Editing a nanobody against an ArsR family regulator

The target is an ArsR family transcriptional regulator from an unclassified Geomicrobium, possibly a single domain of it: MNPTAVFKALADDTRRQMIEMLRERNHSAGEFAAVFNMSKPSITNHLNILHGANLVYREKKGQYVIYSLNMTLLQEAMLWLQKMSKGDEQ

The starting binder is a 124-residue nanobody: QVQLVESGGGLVQAGGSLRLSCAASGRTISRYSMGWFRQAPGKEREFVAAIRGPDGSTYYADSVKGRFTISRDNAKNTVYLQMNSLKPEDTAVYYCAASYLPRDPYDEDSYRYWGQGTQVTVSS

The predicted pose of the binder on its target:
């Protein structure tokens, strides 16, 4: 896990809501654009930030790219914060 | 993340009206699709009405078309179900549900967030 990339990616409310949507099911960029009433390039920029932080996977299915949540990485970030809040190593 | 609380249920005579409210907190509902479902004793939970978040399209079960109206007030973060011409068969616990983009607005399995329910009893 890269903490800097992860926390930068999560520092934006739109990207946090995109994570919430992915917890419900996988989505295409077009579905995100519809929900947020944003252009596809704007949505793609957000998705690239999430992907660069390894918070999402993407898979081409025909002519669509489908995004899914990397729950394992999100759980690693939570555990990292728990360790920092306790002050203990291990 | 979003918490839903239903209110407005009660006892009403057949032919009467009630308005159910679903107050949301934690997130604004303007981006959510919202639905109403109901469950009568001994029956499976069934779809009543839904309003789609992105475009405001509305959906109704055939049994309530023309009698029930779903609406929302984004300023109050609340969804309503206006129920007119109530019948004894409308007696049920009514549940509010929410999801960003349900795959099927009629299907309860497409909704992630649920309220606790409010009882509606229609006497003859």
């Amino acid at each position: 896990m890269n903490p800097t990339a992860v926390f930068k990616a999560l520092a934006d409310d739109t990207r946090r809501q995109m994570i919430e949507m992915l917890r419900e099911r996988n989505h295409s960029a077009g579905e995100f654009a519809a929900v947020f009433n944003m252009s596809k390039p704007s949505i793609t920029n957000h998705l690239n930030i999430l992907h660069g932080a390894n918070l999402v996977y993407r898979e081409k299915k025909g002519q669509y790219v489908i995004y899914s949540l990397n729950m394992t990485l999100l759980q690693e970030a939570m555990l990292w914060l728990q360790k920092m809040s306790k002050g203990d190593e291990q | 993340q979003v918490q839903l609380v239903e209110s407005g249920g009660g006892l009403v005579q057949a032919g009467g009206s009630l308005r159910l409210s679903c107050a949301a907190s934690g997130r604004t509902i303007s981006r959510y699709s919202m639905g109403w479902f109901r469950q009568a004793p001994g029956k499976e939970r069934e779809f009543v009405a839904a309003i789609r978040g992105p475009d405001g399209s509305t959906y109704y079960a055939d049994s309530v078309k023309g009698r029930f109206t779903i609406s929302r007030d984004n300023a109050k973060n609340t969804v309503y179900l206006q129920m007119n011409s109530l019948k004894p068969e409308d007696t049920a616990v009514y549940y509010c549900a929410a999801s960003y983009l349900p795959r099927d607005p009629y299907d309860e399995d497409s909704y992630r967030y649920w309220g606790q329910g409010t009882q509606v009893t229609v006497s003859s």

The site on the target consists of helical residues Q17, E20, M21, R23, E24, E31, A34, V35 and F36, plus loop residues R25, N26 and H27. The nanobody meets it mainly through its CDR1 and CDR3 loops. Numbering runs sequentially along each chain and follows no antibody scheme.

Every structure and every change in binding described here is a computed prediction, and none has been measured. Edits are always in the binder, and each mutant is compared with its parent, the best design so far.

Q: What does S99Q/Y100L do?

A: In CDR3, S99 hydrogen-bonds to target E24. Y100 hydrogen-bonds to target Q17 and E20, rests against E20, M21 and E24, and bonds to E24 through its backbone. The mutant is predicted to bind worse and is dropped. It cannot be placed reliably on the target, so lost hydrogen bonds and packing are only a possible explanation.

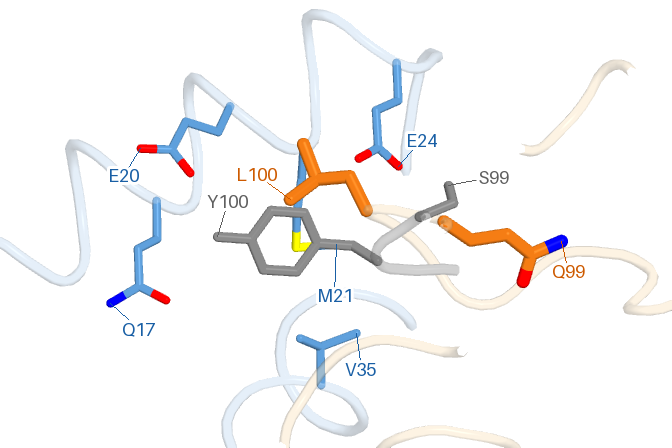
S99Q/Y100L overlaid on the parent's pose, with old side chains gray, new ones orange, and target Q17, E20, M21 and E24 blue. Each close-up shows one of several predicted models, with close polar atoms joined by dashes; some don't hold up in repeat predictions, and the text doesn't count them.

Q: What about Y100N alone?

A: This removes the ring lying across target E20, M21 and E24. The edit is predicted to diminish binding, and Y100 stays. No dependable pose emerges, but asparagine is plausibly too small and polar to cover this stretch of helix.

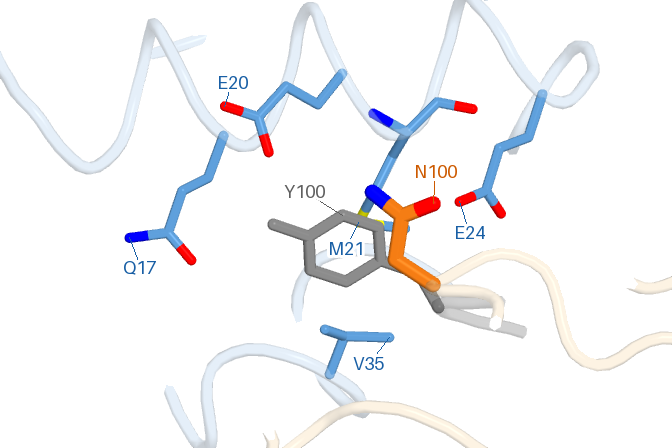
Y100N overlaid on the parent's pose, near target Q17, E20, M21 and E24.

Q: How does S110D fare?

A: S110, in CDR3, has no lasting contact with the target. The edit is predicted to be neutral and is not kept. The aspartate finds no steady partner either, which may explain the result, although binder R103 now leans on target R25.

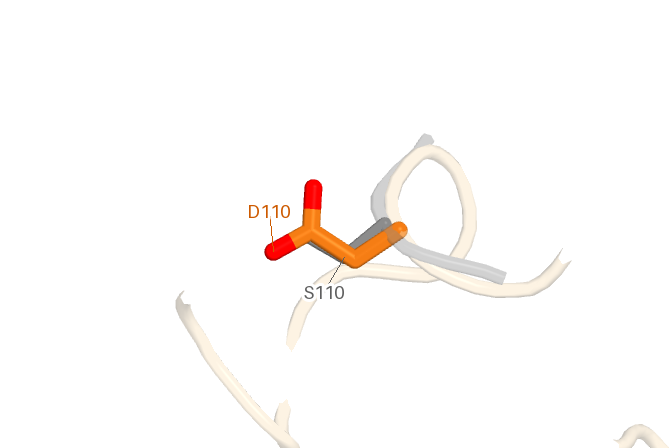
S110D, with no target residue near enough to be drawn.

Q: What happens with S99H/Y100N/L101S?

A: S99 and Y100 engage the target helix around E24, while L101 touches target H27, E31 and V35 and hydrogen-bonds to R25 through its backbone. The combination is predicted to be deleterious, so the parent stands. Its placement is uncertain. Shrinking neighboring side chains probably costs packing, but the edits cannot be separated here.

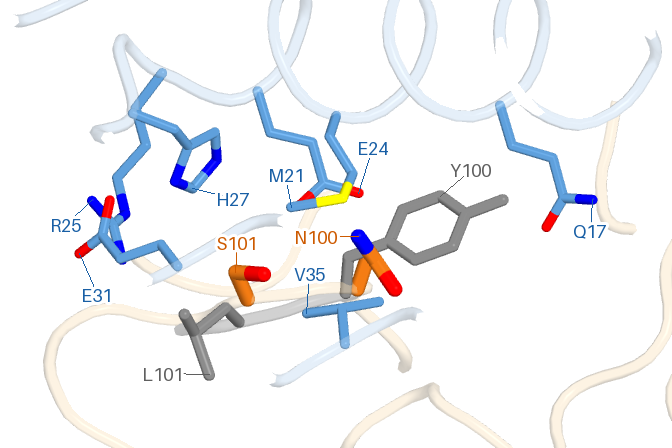
Y100N/L101S overlaid on the parent's pose, near target M21, E24, H27, E31 and V35.

Q: What is the effect of Y100W/R112F?

A: Y100 offers its hydroxyl to target Q17 and E20, and R112, in CDR3, sits near the like charge of target R23. This mutant is predicted to bind worse and is set aside. Without a trustworthy pose, contacts cannot say why or which edit is responsible.

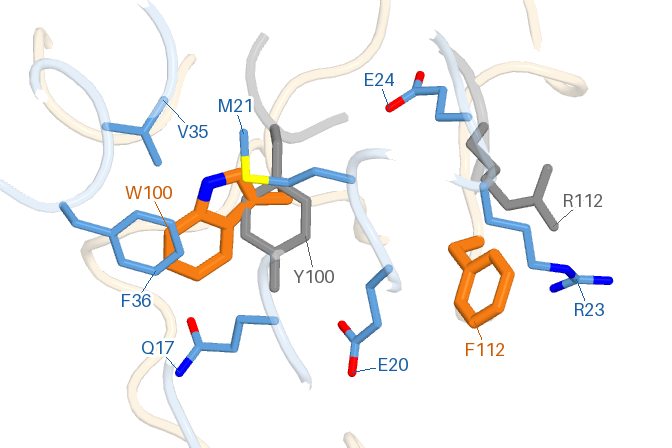
Y100W/R112F with target Q17, E20, M21, R23 and E24.

Q: And L101Y/S110D/R112F?

A: L101 lies against target H27, E31 and V35, S110 has no steady partner, and R112 is close to target R23. Together the edits are predicted to boost binding, and this mutant becomes the parent.

Y101 rests on target E31 and V35, D110 forms a salt bridge with target R25, and F112 lies against target E24. Binder R103 gains a salt bridge to target E31 and a hydrogen bond to the N26 backbone, while binder Y100 reaches target V35 and loses its bond to Q17. Less positive charge near the target's arginines may help CDR3 settle. S110D alone is neutral, so any benefit from it seems to need the accompanying edits.

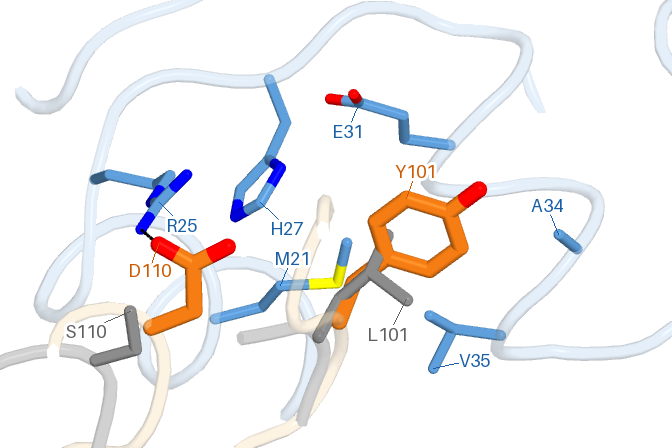
L101Y/S110D with target R25, H27, E31 and V35.

Q: What does R103Y do?

A: R103, in CDR3, pairs with target E31 and bonds to the N26 backbone, though it lies near positive target R25. The mutant is predicted to bind far worse, and R103 stays. There is no reliable pose to inspect, but an uncharged tyrosine cannot keep the salt bridge, a likely cost.

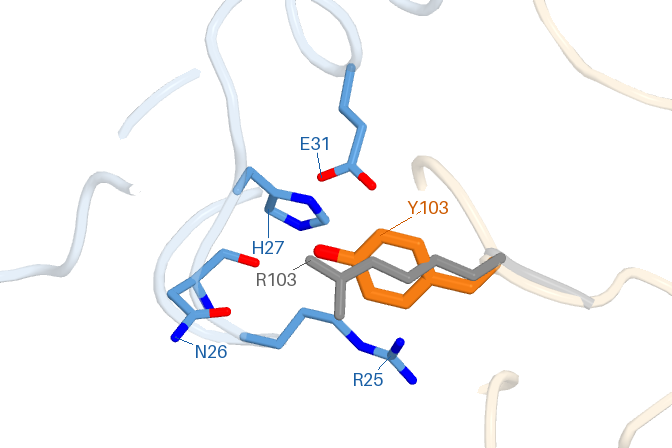
R103Y overlaid on the parent's pose, near target R25, N26, H27 and E31.

Q: How does S99G/Y100Q/F112L compare with the parent?

A: S99, Y100 and F112 all meet target E24, and Y100 also covers target E20, M21 and V35. These edits are predicted to be strongly deleterious and are discarded. The binding geometry is unresolved. Losing aromatic surface may matter, and glycine may loosen the loop.

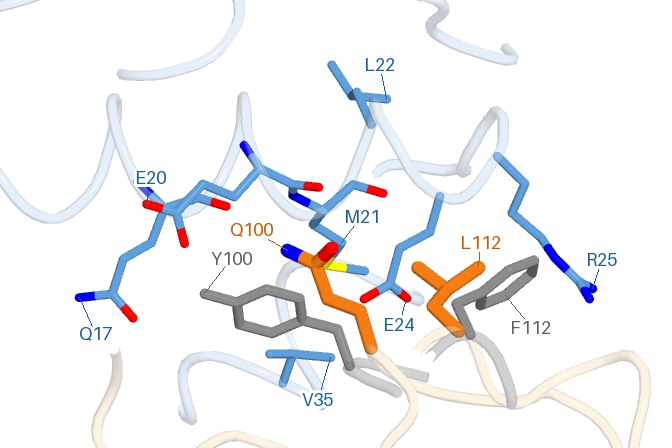
Y100Q/F112L overlaid on the parent's pose, near target E20, M21, E24, R25 and V35.

Q: What follows from Y32R?

A: Y32, in CDR1, only grazes target E20 and E24. The edit is predicted to be beneficial and is carried forward. R32 forms a salt bridge with target E20, while binder R31 loses its packing against target V35. A long, positive side chain seems to suit this acidic patch.

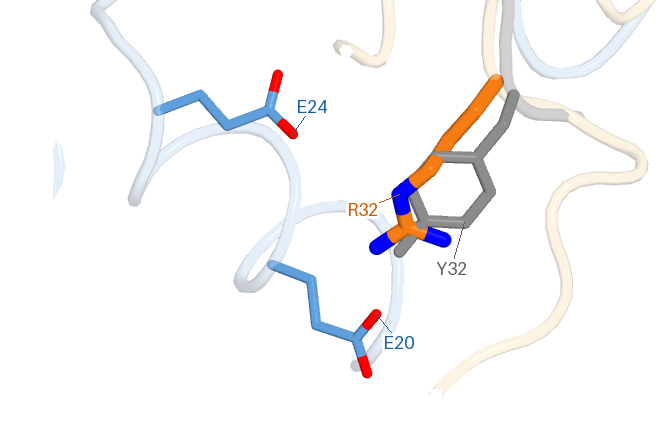
Y32R with target E20 and E24.

Q: What about Y100W/Y113R?

A: Y100 hydrogen-bonds to target E20 and covers the patch around M21, while Y113, in CDR3, leans on target E24. The mutant is predicted to bind better and becomes the parent.

W100 gives up the hydrogen bond to target E20 but spreads over Q17, E20, M21, E24 and V35, keeping its backbone bond to E24. R113 makes no lasting contact. The broader ring is a plausible cause, though neither edit is tested alone. Tryptophan also appears in the unfavorable Y100W/R112F mutant, so its value may depend on the surrounding residues.

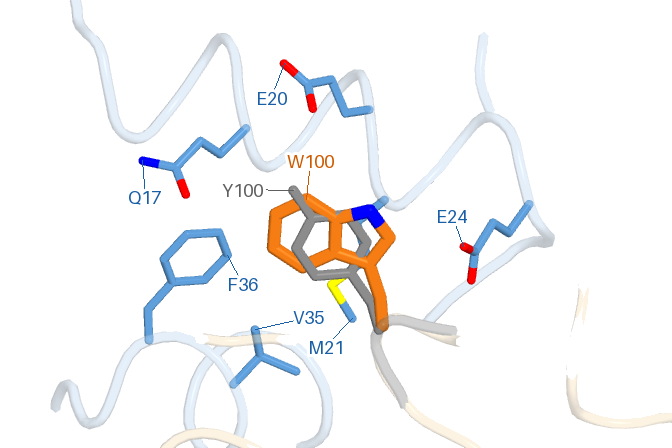
Y100W with target Q17, E20, M21, E24 and V35.

Q: What happens when R32Y restores the tyrosine?

A: R32 is paired with target E20. The reversal is predicted to leave binding about the same, so the parent keeps R32. Y32 holds no steady contact, and the contacts do not explain why the salt bridge now matters so little. Perhaps the interface relies on it less after Y100W/Y113R.

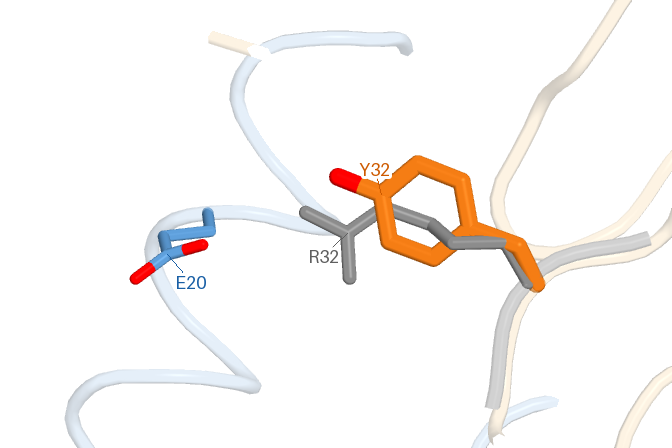
R32Y with target E20.

Q: What is the effect of R31F?

A: Binder R31, in CDR1, now lies along target V35 and F36 and hydrogen-bonds to their backbone. The edit is predicted to diminish binding and is not kept. F31 touches target Q17, V35 and F36, but its ring cannot donate hydrogen bonds, and packing alone apparently does not compensate.

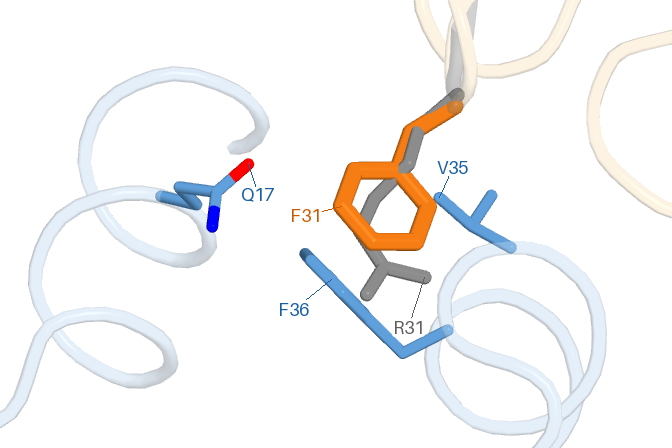
R31F with target Q17, V35 and F36.

Q: How does R31Y/S99H/R103K fare?

A: R31 bonds to the backbone of target V35 and F36, S99 to target E24, and R103 to target N26 and E31. This mutant is predicted to bind much worse, leaving the parent unchanged. No convincing pose is found. Lysine keeps the charge but lacks arginine's reach and flat hydrogen-bonding group, though any of the edits could contribute.

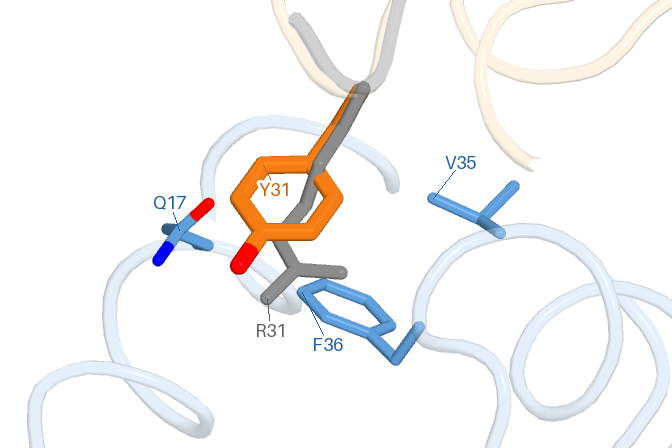
R31Y overlaid on the parent's pose, near target Q17, V35 and F36.

Q: What does R103T do?

A: R103 rests against target R25 and E31, forms a salt bridge with E31 and bonds to the N26 backbone. The edit is predicted to diminish binding sharply and is dropped. T103 hydrogen-bonds only to target R25. Binder D110 and F112 lose their contacts with that arginine, and binder R31 loses its bond to the target V35 backbone. R103 may therefore organize the interface beyond its own contacts.

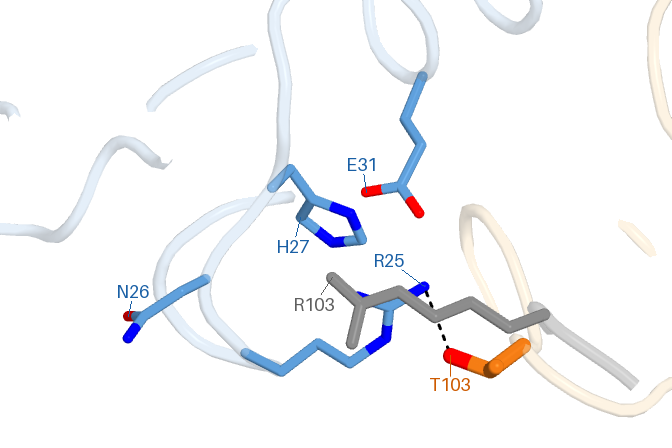
R103T with target R25, N26, H27 and E31.

Q: And F112L alone?

A: F112 lies against target E24 and R25. The leucine mutant is predicted to bind worse, so F112 stays. L112 reaches only target E24. Target R25 loses its salt bridge with binder D110 and its packing with R103, instead hydrogen-bonding to binder S99 and the backbones of Y101 and D110. The ring probably helps hold target R25 where the aspartate can pair with it.

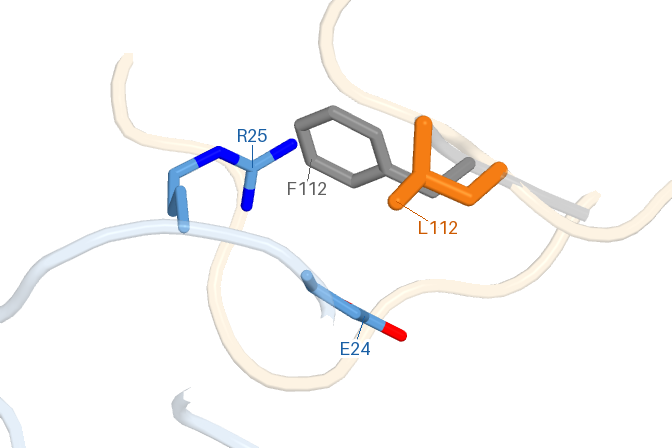
F112L with target E24 and R25.

Q: What comes of R31N/Y101Q?

A: R31 bonds to the backbone of target V35 and F36, and Y101 covers target E31 and V35. The pair is predicted to be highly deleterious and is discarded. Both new residues touch target V35, with N31 bonding to target Q17 and the Q101 backbone to target R25. Binder R27 gains a salt bridge to target D13, but R103 loses its bonds to target N26 and E31, and D110 its bridge to target R25. The tyrosine may brace this network, although its role is not isolated.

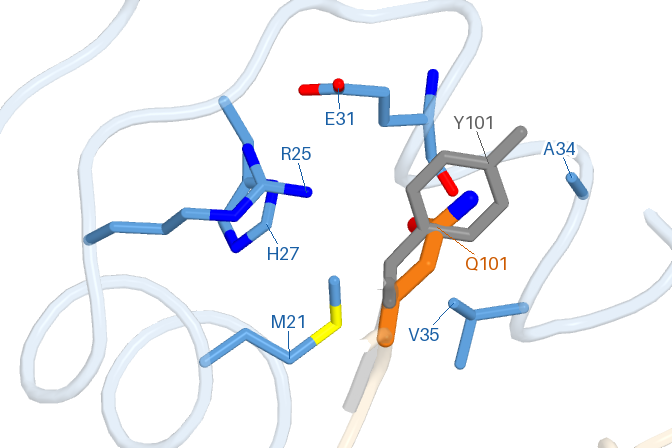
Y101Q with target R25, H27, E31 and V35.

Q: What does R103Y do in the current parent?

A: R103 still touches target R25, bonds to the N26 backbone and pairs with E31. The mutant is again predicted to bind far worse and is not kept. Y103 preserves the packing on target R25 and E31 and the bond to N26. That points to the missing salt bridge as the main cost, outweighing any relief from repulsion by target R25.

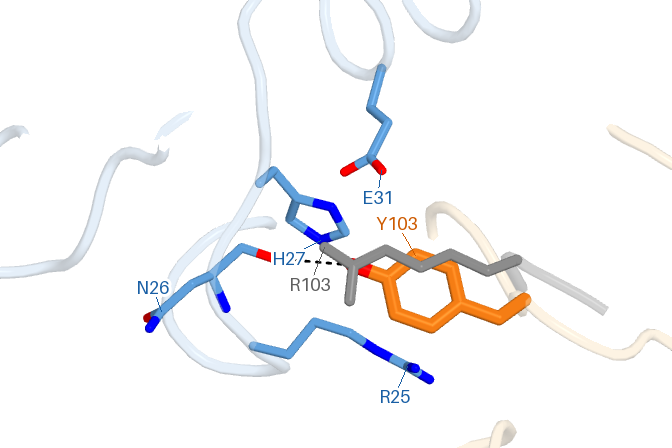
R103Y with target R25, N26, H27 and E31.

Q: What happens with W100F/D110S/F112R?

A: W100 spans the target patch around M21, D110 pairs with target R25, and F112 covers target E24 and R25. These edits are predicted to diminish binding greatly, and the parent stands. F100 no longer reaches target Q17, S110 has no steady partner, and R112 touches target E24 and bonds to its backbone. Binder R103 also loses its bonds to target N26 and E31. Disruption of the charge network is a likely cause, though no single edit can be blamed.

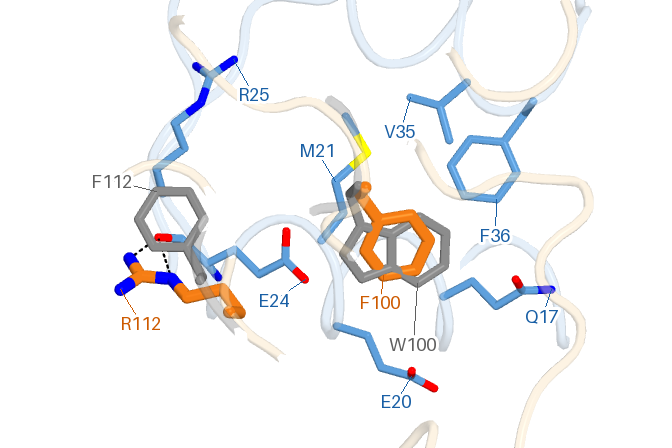
W100F/F112R with target Q17, E20, M21, E24, R25 and V35.

The best design carries Y32R/Y100W/L101Y/S110D/R112F/Y113R and is predicted to bind far better than the starting nanobody: QVQLVESGGGLVQAGGSLRLSCAASGRTISRRSMGWFRQAPGKEREFVAAIRGPDGSTYYADSVKGRFTISRDNAKNTVYLQMNSLKPEDTAVYYCAASWYPRDPYDEDDYFRWGQGTQVTVSS

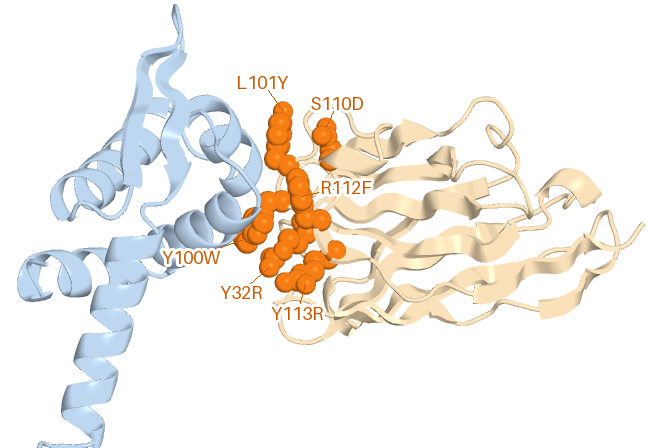
The whole final complex, with the target pale blue, the binder pale orange and side chains that differ from the start as orange spheres.

Against this target, the predictions favor a CDR3 that combines aromatic packing with paired charges. The clearest preference is arginine at binder position 103, reaching target E31 and the N26 backbone. Phenylalanine at 112 covers target E24 and R25 and appears to support an aspartate at 110 paired with R25. Tryptophan at 100, over target M21 and its neighbors, and tyrosine at 101, over target E31 and V35, are favored as parts of combinations. Serine at 99 bonds to target E24, though it is never edited alone.

In CDR1, the predictions favor arginine at 31 for bonding to the backbone of target V35 and F36. Arginine at 32 pairs with target E20, helping in one parent but proving dispensable in another. The edits to avoid, by these predictions, are those that remove the charge at binder position 103, shrink the aromatic side chains at 100, 101 or 112, or trade the hydrogen bonds at 31 for packing alone.